# Fitting an antibody to a ligase domain's beta sheet

A beta sheet that mixes charged and nonpolar side chains poses a chemical problem: a binder has to cover the greasy patches while compensating any charges and backbone groups that it takes away from water. The target here, the FDX-ACB domain of the phenylalanine--tRNA ligase beta subunit from Xanthomonas oryzae pv. oryzae, presented such a surface to an antibody Fv. All structures and binding outcomes below were computed, not measured.

Target sequence: SRFPSVRRDLAFLVPDEVSWAAVSASVRTTVGPLLREVQLFDRYVGQGVAPGFKSLAMGLILQDNSRTLTDRDVDAVVTDVVAVIEREHRARIR

Starting antibody: VH: QVQLVQSGAEVKKPGSSVKVSCKASGYNFNNDFIHWVRQAPGQGLEWIGVIALEFGRTAYNQKFKGRATITADKSTSTAYMELSSLRSEDTAVYYCAREQNVGGIINRLLDVWGQGTLVTVSS VL: QIQLTQSPSSLSASVGDRVTITCSASSSIYDIYWYQQKPGKAPKAWIYKTSKLASGVPSRFSGSGSGTDYTLTISSLQPEDFATYYCQQSSGYTSTFGGGTKVEIK

Predicted structure:
């Protein structure tokens, strides 16, 4: 049987040289099997963004095949995702 | 006290344009989202579009793309929605609503709404 | 674009009744949001992320659902609950609303 999925959306800055592929790979590795999908839904460079940076917005789709995820479970995953993108990609959560 | 205060009612002729304002107070306007939603008499809510205020990014309901323009002035904490080529079916109450961006977490909830602006398009 | 269909479009109920209204999506979504609107007033945030109550919303309200089928339930209807309820979903930056369900006094 299938349990419901949960979505959380994040927006953050990364240096221009950081690829979406690199960010999504770090997220997948960090979250593991709970991550059903990670989707980029906005990418922006221009006025208001610090030189050398770009803004990314992503959606995390989380699901456990054996149970319904709680808000606490989801919040913990989001915290881990923020930590890994800050550490590995110099992300700035905005 | 978080508030969104909208401009007053307007009566317009078909073919003209209207620009409704939405002034925010009591919070940091600059990083949140402002949505525009309309409601024709006796009808439900219809989403028009959004501006993400940090960088001025917009998205629109395809029905209104080409006619609706959403803008903002950060110096006055005011968002605007302009609708052009007005028709009688555009008669509605137009609302602005806030979606918070809490530390990069996009909340999706429209938590504060303006009082609404009646736009009447008379033939 | 995802369409949301609310059912019923209206209902009549008595104080104390259990009321359930539904919101069906044309394709699978991840969360639903609910708004309460009284005549002549702007909508108010009511339920977010499918099941969480907005600030000040009484515990007699609940939300549930997943995939394409979502519900708002009032366990024991009170006089102040007579209003129209709208569901809403968001994807990326875009959003849609359901058609509304009017809850009236019998």
């Amino acid at each position: 049987s299938r349990f419901p999925s949960v979505r959380r959306d994040l927006a953050f800055l990364v240096p221009d040289e950081v690829s979406w592929a690199a960010v999504s790979a770090s997220v997948r590795t960090t979250v593991g099997p709970l991550l059903r999908e990670v989707q980029l839904f906005d990418r922006y460079v221009g006025q208001g963004v610090a030189p050398g940076f770009k803004s990314l917005a992503m959606g995390l789709i989380l699901q456990d095949n054996s149970r319904t995820l709680t808000d606490r479970d989801v919040d913990a995953v989001v915290t881990d995702v923020v930590a890994v993108i800050e550490r590995e990609h110099r992300a700035r959560i905005r | 006290q978080v508030q969104l205060v909208q401009s007053g009612a307007e009566v317009k002729k078909p073919g003209s344009s209207v620009k409704v304002s939405c002034k925010a107070s009591g919070y940091n306007f600059n990083n949140d989202f402002i949505h525009w939603v309309r409601q024709a008499p006796g009808q439900g809510l219809e989403w028009i579009g959004v501006i993400a205020l940090e960088f001025g990014r917009t998205a629109y309901n395809q029905k209104f793309k080409g006619r609706a323009t959403i803008t903002a002035d950060k110096s006055t904490s005011t968002a605007y929605m302009e609708l052009s080529s007005l028709r009688s079916e555009d008669t509605a109450v137009y609302y602005c609503a806030r979606e918070q961006n809490v530390g990069g977490i996009i909340n999706r909830l429209l938590d504060v709404w303006g009082q609404g602006t009646l736009v009447t398009v008379s033939s | 674009q995802i369409q949301l269909t609310q059912s019923p479009s209206s209902l009549s109920a008595s104080v104390g009744d259990r009321v359930t209204i539904t919101c069906s999506a044309s394709s699978s979504i991840y969360d639903i949001y609910w708004y309460q609107q009284k005549p002549g007033k702007a909508p108010k945030a009511w339920i977010y992320k499918t099941s969480k109550l907005a600030s000040g919303v009484p515990s007699r309200f609940s939300g549930s659902g997943s995939g394409t089928d979502y519900t708002l339930t009032i366990s024991s209807l009170q006089p102040e609950d007579f209003a129209t309820y709208y569901c809403q979903q968001s994807s990326g930056y875009t959003s849609t609303f359901g058609g509304g369900t009017k809850v009236e006094i019998k």

Numbering runs sequentially along each chain, without an antibody numbering scheme. Antibody residues are marked heavy or light, and all others belong to the target.

In the starting model, heavy Gly104 and Ile106 in CDR-H3 made backbone hydrogen bonds to the strand residues Ala11 and Asp9 of the target, flanked by salt bridges and aromatic contacts. Each round modified the best design so far, called the reference, and its substitutions were kept only if it ranked higher.

## 1. Heavy R57K

Heavy R57K probably ranked lower than the reference. In CDR-H2, heavy Arg57 had formed a salt bridge with Asp42 and rested against Tyr44, while the lysine variant could not be placed reliably. Lysine keeps the charge but lacks the flat guanidinium group, which may have suited both partners at once.

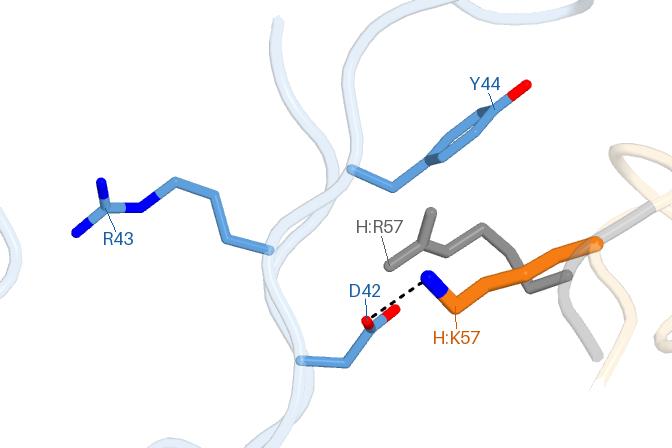
Heavy R57K is shown near target Asp42, Arg43 and Tyr44, with the old side chain gray, the new one orange and target residues blue. Throughout, dashed lines are the polar contacts of just the one model drawn; the discussion ignores those that don't recur across predictions.

## 2. Heavy N101W and light Y93L

Together, heavy N101W and light Y93L came out far behind in the prediction. Heavy Asn101 in CDR-H3 had only grazed Arg94, whereas light Tyr93 in CDR-L3 had lain against Phe41 and Asp42 and hydrogen-bonded to the latter. The new binding arrangement was uncertain, so either the tryptophan's bulk or the missing tyrosine could have been responsible.

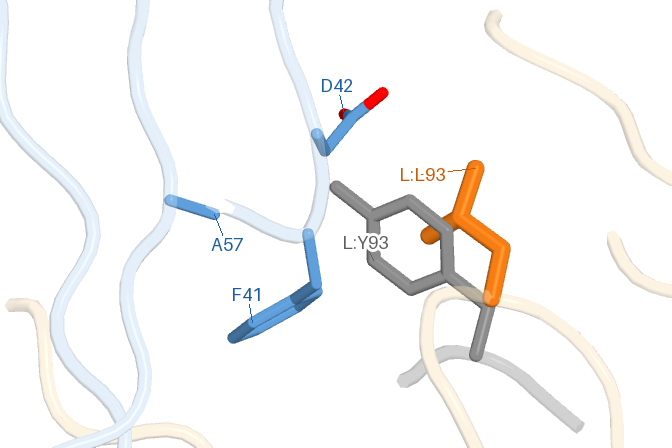
Light Y93L is shown beside target Phe41, Asp42 and Ala57.

## 3. Heavy E54L

Heavy E54L ranked far higher and became the reference. This CDR-H2 position gave up its salt bridge with Arg94 but still packed against that residue. Next door, heavy Phe55 left Gly48 and gained Ala11 and Phe12, while heavy Ile105 reached Val78. An exposed salt bridge often yields little because water competes for both charges, so the added nonpolar packing plausibly outweighed it.

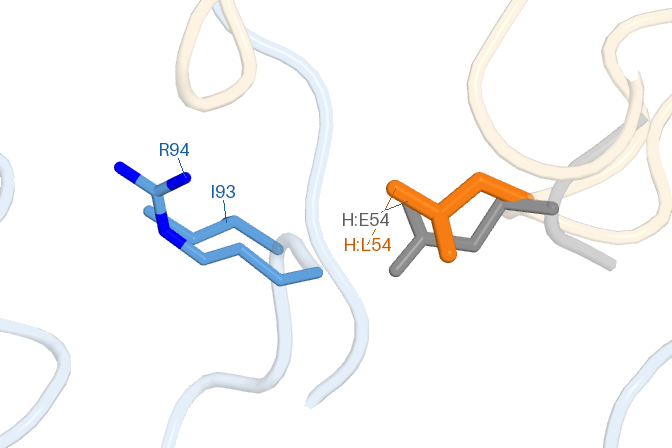
Heavy E54L is shown near target Ile93 and Arg94, with the old binder laid onto the new pose.

## 4. Light K52N and Y93D

The pairing of light K52N and Y93D underperformed badly in silico. It removed the salt bridge from light Lys52 in CDR-L2 to Asp71, along with the ring of light Tyr93, which had touched Asp42 and Ala57. No dependable pose emerged. An aspartate near Asp42 might have been repelled, but the two substitutions' effects could not be separated.

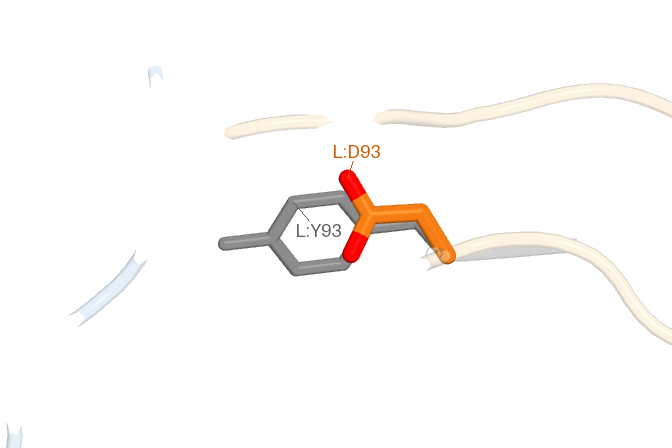
Light Y93D is shown with the old binder laid onto the new pose and no target residue close enough to draw.

## 5. Heavy L54E and N101F

Heavy L54E with N101F came out ahead in the prediction, and both were carried forward. The restored glutamate bridged to Arg94 again. Heavy Phe101 packed against Ala11 and Arg94, where the asparagine had merely brushed Ile93. Heavy Phe55 traded Ala11 and Phe12 for Tyr44, Gly48 and Val49, and heavy Ile105 eased away from Val78.

The new reference differed from the start only by heavy N101F, which pointed to the phenylalanine as the useful change, perhaps because its ring covered nonpolar surface on the strand.

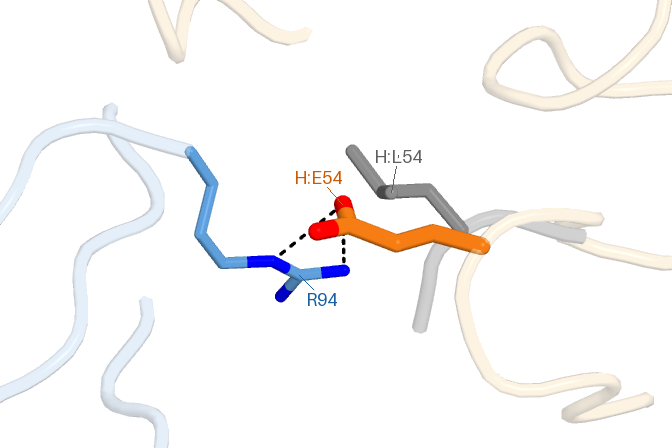
Heavy L54E is shown beside target Arg94, with the old binder laid onto the new pose.

## 6. Heavy F55T and I105N

With heavy F55T and I105N, the design ranked far lower. Heavy Phe55 had contacted Tyr44, Gly48, Val49 and Arg94, while heavy Ile105 in CDR-H3 had sat loosely by Asp9, Leu10 and Val78. The variant's placement was unreliable. Both substitutions exchanged a hydrophobic side chain for a smaller polar one, which likely cost packing.

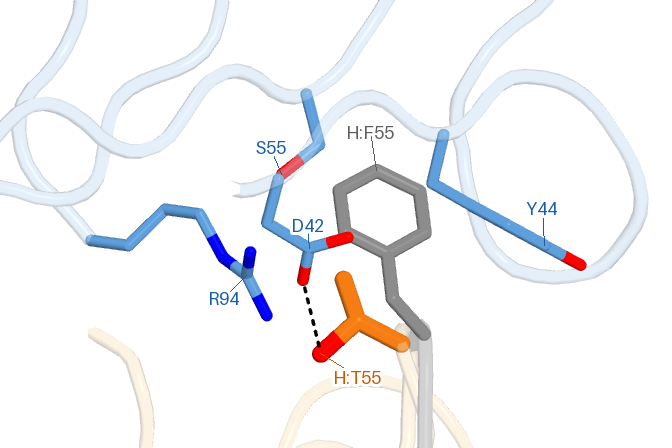
Heavy F55T is shown among target Asp42, Tyr44, Ser55 and Arg94, with the old binder laid onto the new pose.

## 7. Heavy I105F

Heavy I105F ranked about level with the reference. The ring packed against Leu10 and the helix residue Val78, which isoleucine had scarcely reached. Light Tyr30 gained a hydrogen bond to Glu37, but light Tyr93 lost contact with Phe41. There was apparently room for a larger hydrophobe, with no net reward.

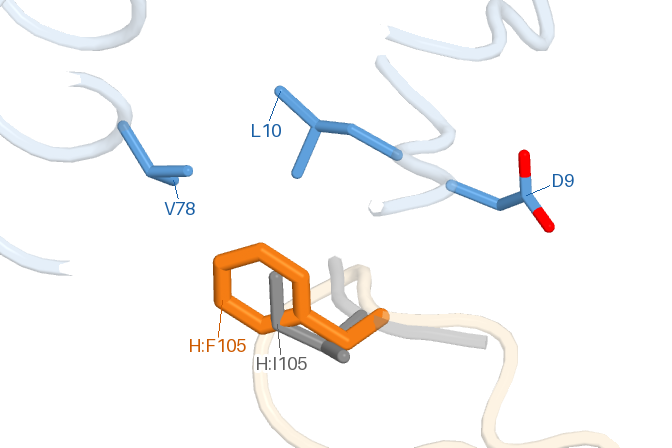
Heavy I105F is shown with target Asp9, Leu10 and Val78.

## 8. Heavy E54D

Shortening the acid through heavy E54D left the prediction essentially unchanged. Aspartate kept the salt bridge with Arg94, and heavy Phe55 picked up Leu13. The flexible arginine seemed able to accommodate either length.

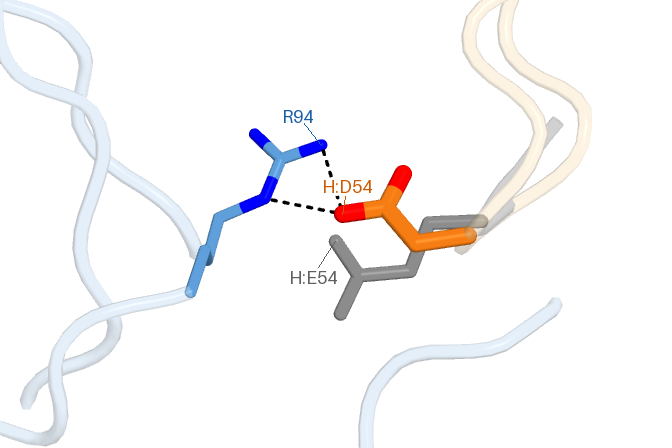
Heavy E54D is shown next to target Arg94.

## 9. Light T94S

Light T94S made no appreciable difference in silico. Neither threonine nor serine at this CDR-L3 position touched the target consistently, so the lost methyl group presumably mattered little. Elsewhere, heavy Phe55 again gained Leu13.

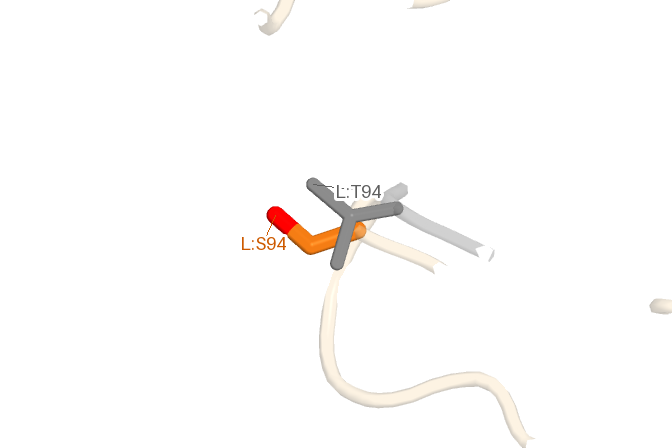
Light T94S is shown with no target residue close enough to draw.

## 10. Heavy F55E and light Y93R

Heavy F55E combined with light Y93R underperformed in silico. Both formed salt bridges, heavy Glu55 with Arg94 and light Arg93 with Asp42. However, the old rings' packing against Gly48, Val49 and Phe41 disappeared, as did the bridge from heavy Glu54 to Arg94. The new charge pairs and some added CDR-H3 contacts apparently could not repay those losses.

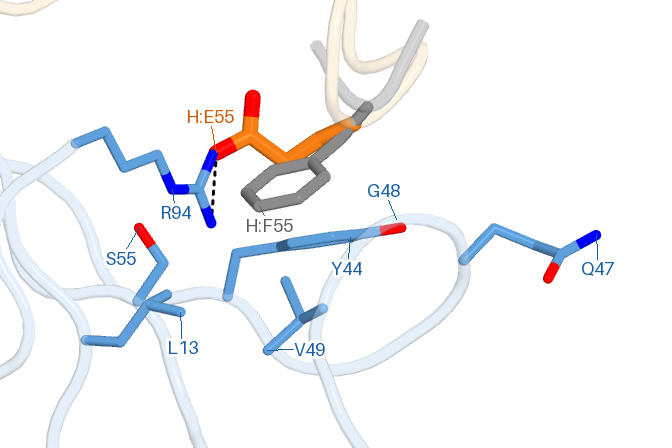
Heavy F55E is shown among target residues including Tyr44, Gly48, Val49 and Arg94.

## 11. Heavy N28S and E54L

Heavy N28S and E54L outperformed the reference by a wide margin in silico, and both were kept. Heavy position 28 in CDR-H1 had no lasting target contact before or after. Heavy Leu54 replaced the salt bridge with packing against Leu13 and Arg94, and heavy Phe55 moved from Tyr44, Gly48 and Val49 to Ala11, Phe12 and Leu13.

The leucine alone had produced a similar shift and a large gain in round 3. That made it the likelier cause, although a contribution from the serine was not excluded.

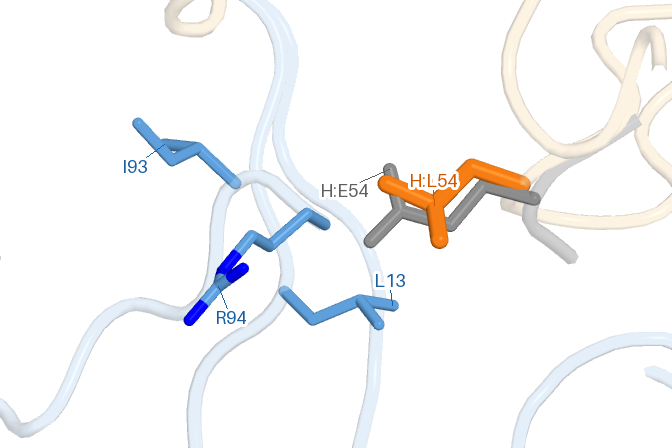
Heavy E54L is shown near target Leu13, Ile93 and Arg94, with the old binder laid onto the new pose.

## 12. Heavy G104M

Heavy G104M finished roughly even with the new reference. Methionine preserved the backbone hydrogen bond to Ala11 and added packing against Phe12, Val82, Glu86, Ala91, Arg92 and Ile93. Heavy Phe101 also reached Ile93, while heavy Leu54 lost Arg94. The contacts did not explain why so much extra packing brought no benefit.

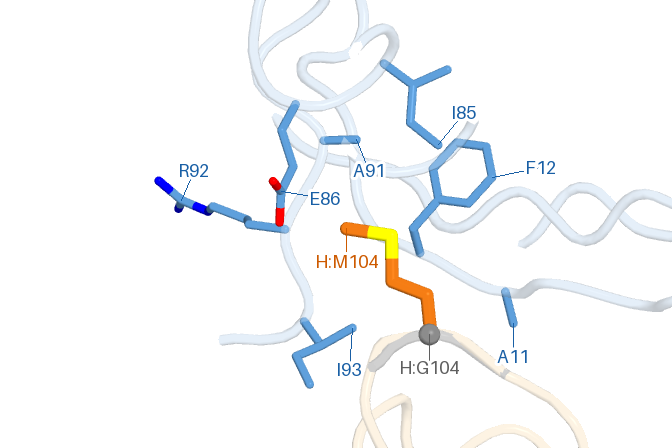
Heavy G104M is shown among target residues including Ala11, Phe12, Glu86 and Ile93.

## 13. Light Y93H

On its own, light Y93H ranked lower. Histidine touched Asp42 and hydrogen-bonded to it, but lacked the tyrosine's packing against Phe41 and Ala57. Heavy Ile105 also lost Leu10. Coverage by the larger ring seemed to matter more here than a polar link to Asp42, a reading consistent with the earlier leucine, aspartate and arginine variants.

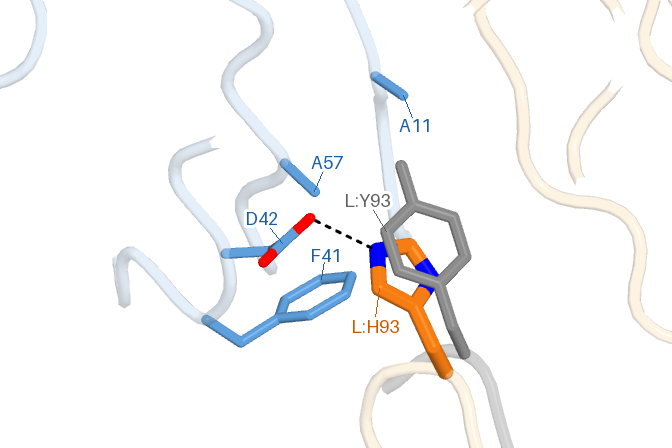
Light Y93H is shown with target Ala11, Phe41, Asp42 and Ala57.

## 14. Heavy I106V

The ranking hardly moved with heavy I106V. Valine retained the backbone hydrogen bond to Asp9 and packing against Asp9 and Leu10, but no longer reached Ala11 or Phe41. Those outer contacts appeared dispensable while a branched hydrophobe remained paired with the strand.

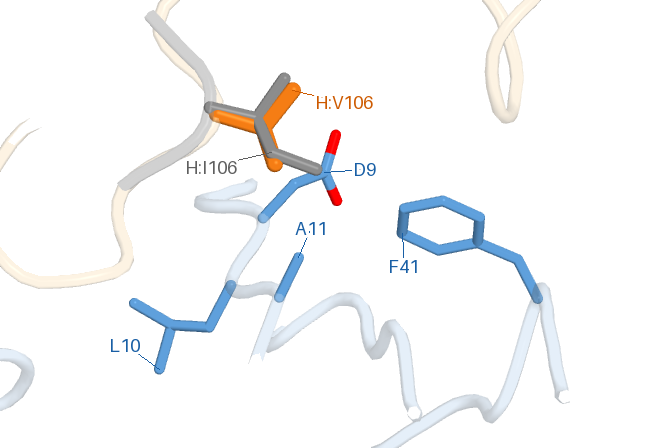
Heavy I106V is shown beside target Asp9, Leu10, Ala11 and Phe41.

## 15. Heavy I106Q and light K49D

Heavy I106Q plus light K49D came out behind in the prediction. The antibody adopted a different pose, in which heavy Gln106 only grazed Arg92, without the isoleucine's backbone bond or strand packing. In CDR-L2, light Lys49 had sat near the like-charged Arg8, yet its acidic replacement found no steady partner. Disrupted strand pairing was a plausible cause, though either substitution could have moved the antibody.

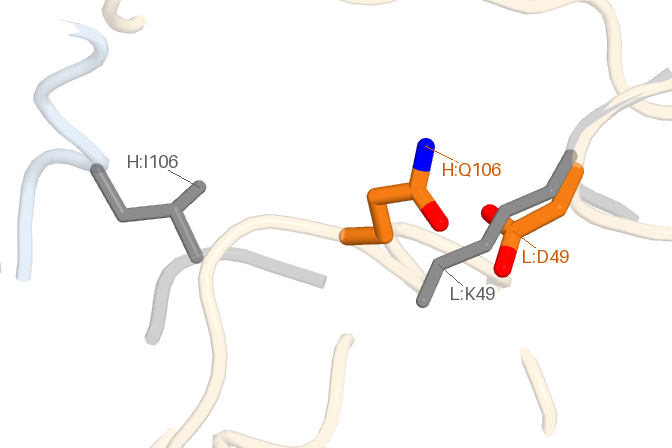
Heavy I106Q and light K49D are shown with the old binder laid onto the new pose and no target residue close enough to draw.

## 16. Heavy F101L and I105V

Heavy F101L with I105V ranked about the same as the reference. Packing against Ala11 faded to a glancing contact for heavy Leu101, as did packing against Leu10 and Val78 for heavy Val105. Smaller hydrophobes were thus tolerated, possibly because heavy Leu54 and Phe55 now covered part of the same strand.

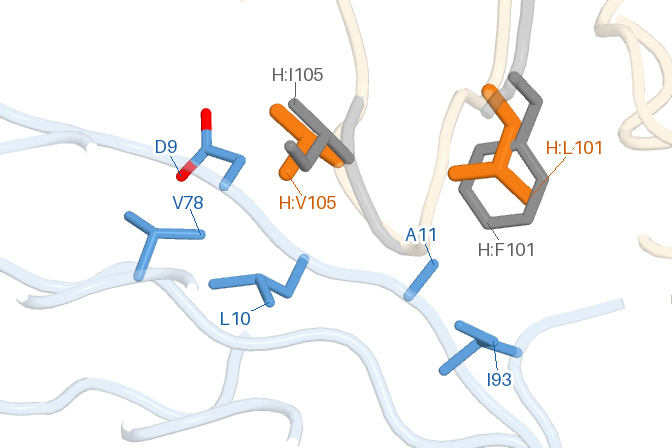
Heavy F101L and I105V are shown with target Asp9, Leu10, Ala11, Val78 and Ile93.

## 17. Heavy R108Y

Heavy R108Y fell far behind in the prediction. This CDR-H3 arginine had formed a salt bridge with Asp9, to which tyrosine offered only packing and a neutral hydrogen bond. Heavy Phe55 lost Phe12, and heavy Ile105 and Ile106 lost target Leu10. New backbone bonds to Arg94 did not compensate, suggesting that Asp9 needed a countercharge or that the ring disturbed nearby packing.

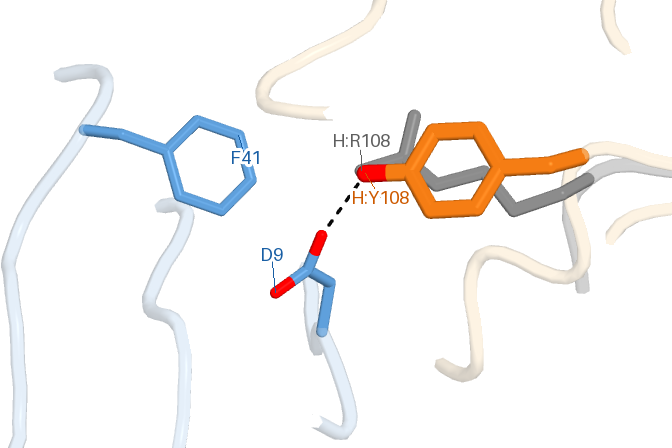
Heavy R108Y is shown near target Asp9 and Phe41.

## 18. Heavy R108K

Heavy R108K performed on a par with the reference in silico. Lysine kept the salt bridge with Asp9 and packed against it, although it came close to the positive Arg7. Set beside the tyrosine result, this suggested that charge mattered more here than arginine's particular shape.

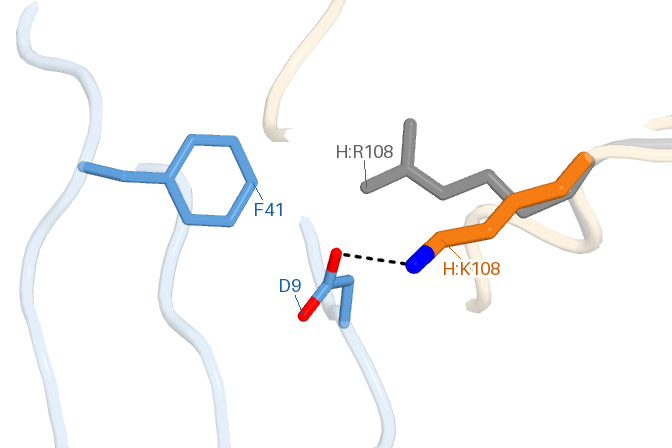
Heavy R108K is shown near target Asp9 and Phe41.

## 19. Heavy I105V

Heavy I105V alone ranked neither clearly higher nor lower. Valine held on to Leu10 but lost Val78, while heavy Leu54 gained a backbone hydrogen bond to Arg94 and heavy Lys74 brought a like charge near that arginine. As in rounds 7 and 16, the size of this hydrophobe seemed to matter little.

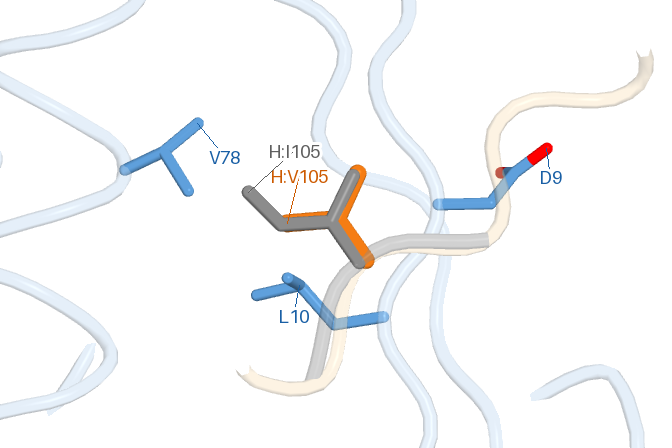
Heavy I105V is shown with target Asp9, Leu10 and Val78.

## What the predictions favored

The best design overall was the reference from round 11, carrying heavy N28S, E54L and N101F. It ranked far higher than the start, and its interface was modelled with confidence.

Final antibody: VH: QVQLVQSGAEVKKPGSSVKVSCKASGYSFNNDFIHWVRQAPGQGLEWIGVIALLFGRTAYNQKFKGRATITADKSTSTAYMELSSLRSEDTAVYYCAREQFVGGIINRLLDVWGQGTLVTVSS VL: QIQLTQSPSSLSASVGDRVTITCSASSSIYDIYWYQQKPGKAPKAWIYKTSKLASGVPSRFSGSGSGTDYTLTISSLQPEDFATYYCQQSSGYTSTFGGGTKVEIK

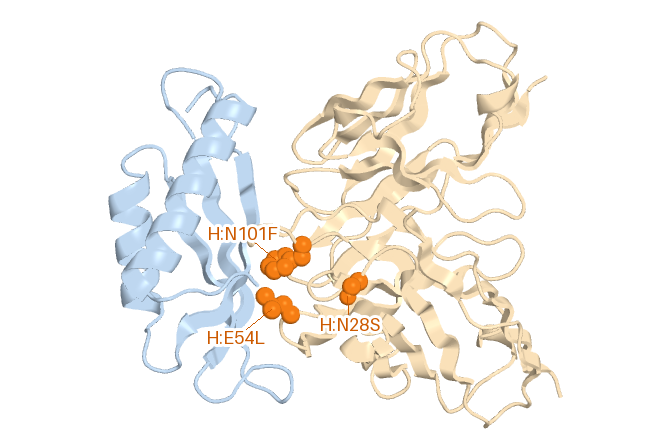
The whole final complex is shown with the target pale blue, the binder pale orange and the side chains that differ from the start as orange spheres.

The predictions favored a CDR-H3 whose backbone paired with target Asp9 and Ala11 through heavy positions 106 and 104, surrounded by nonpolar side chains. Leucine was preferred to glutamate at heavy 54, with heavy Phe55 beside it covering Ala11 to Leu13. Phenylalanine appeared helpful at heavy 101, though leucine was later tolerated. Heavy 105 accepted valine, isoleucine or phenylalanine, and heavy 106 accepted isoleucine or valine.

Around that core, the predictions favored arginine or lysine at heavy 108 for Asp9, probably arginine at heavy 57 for Asp42 and Tyr44, and tyrosine at light 93 over Phe41 and Ala57. They argued against removing the charge at heavy 108 or replacing light Tyr93 and, on the weaker evidence of paired substitutions, against polar side chains at heavy 55, 105 and 106. Extra contacts alone did not ensure a higher rank, and new salt bridges did not make up for lost aromatic packing.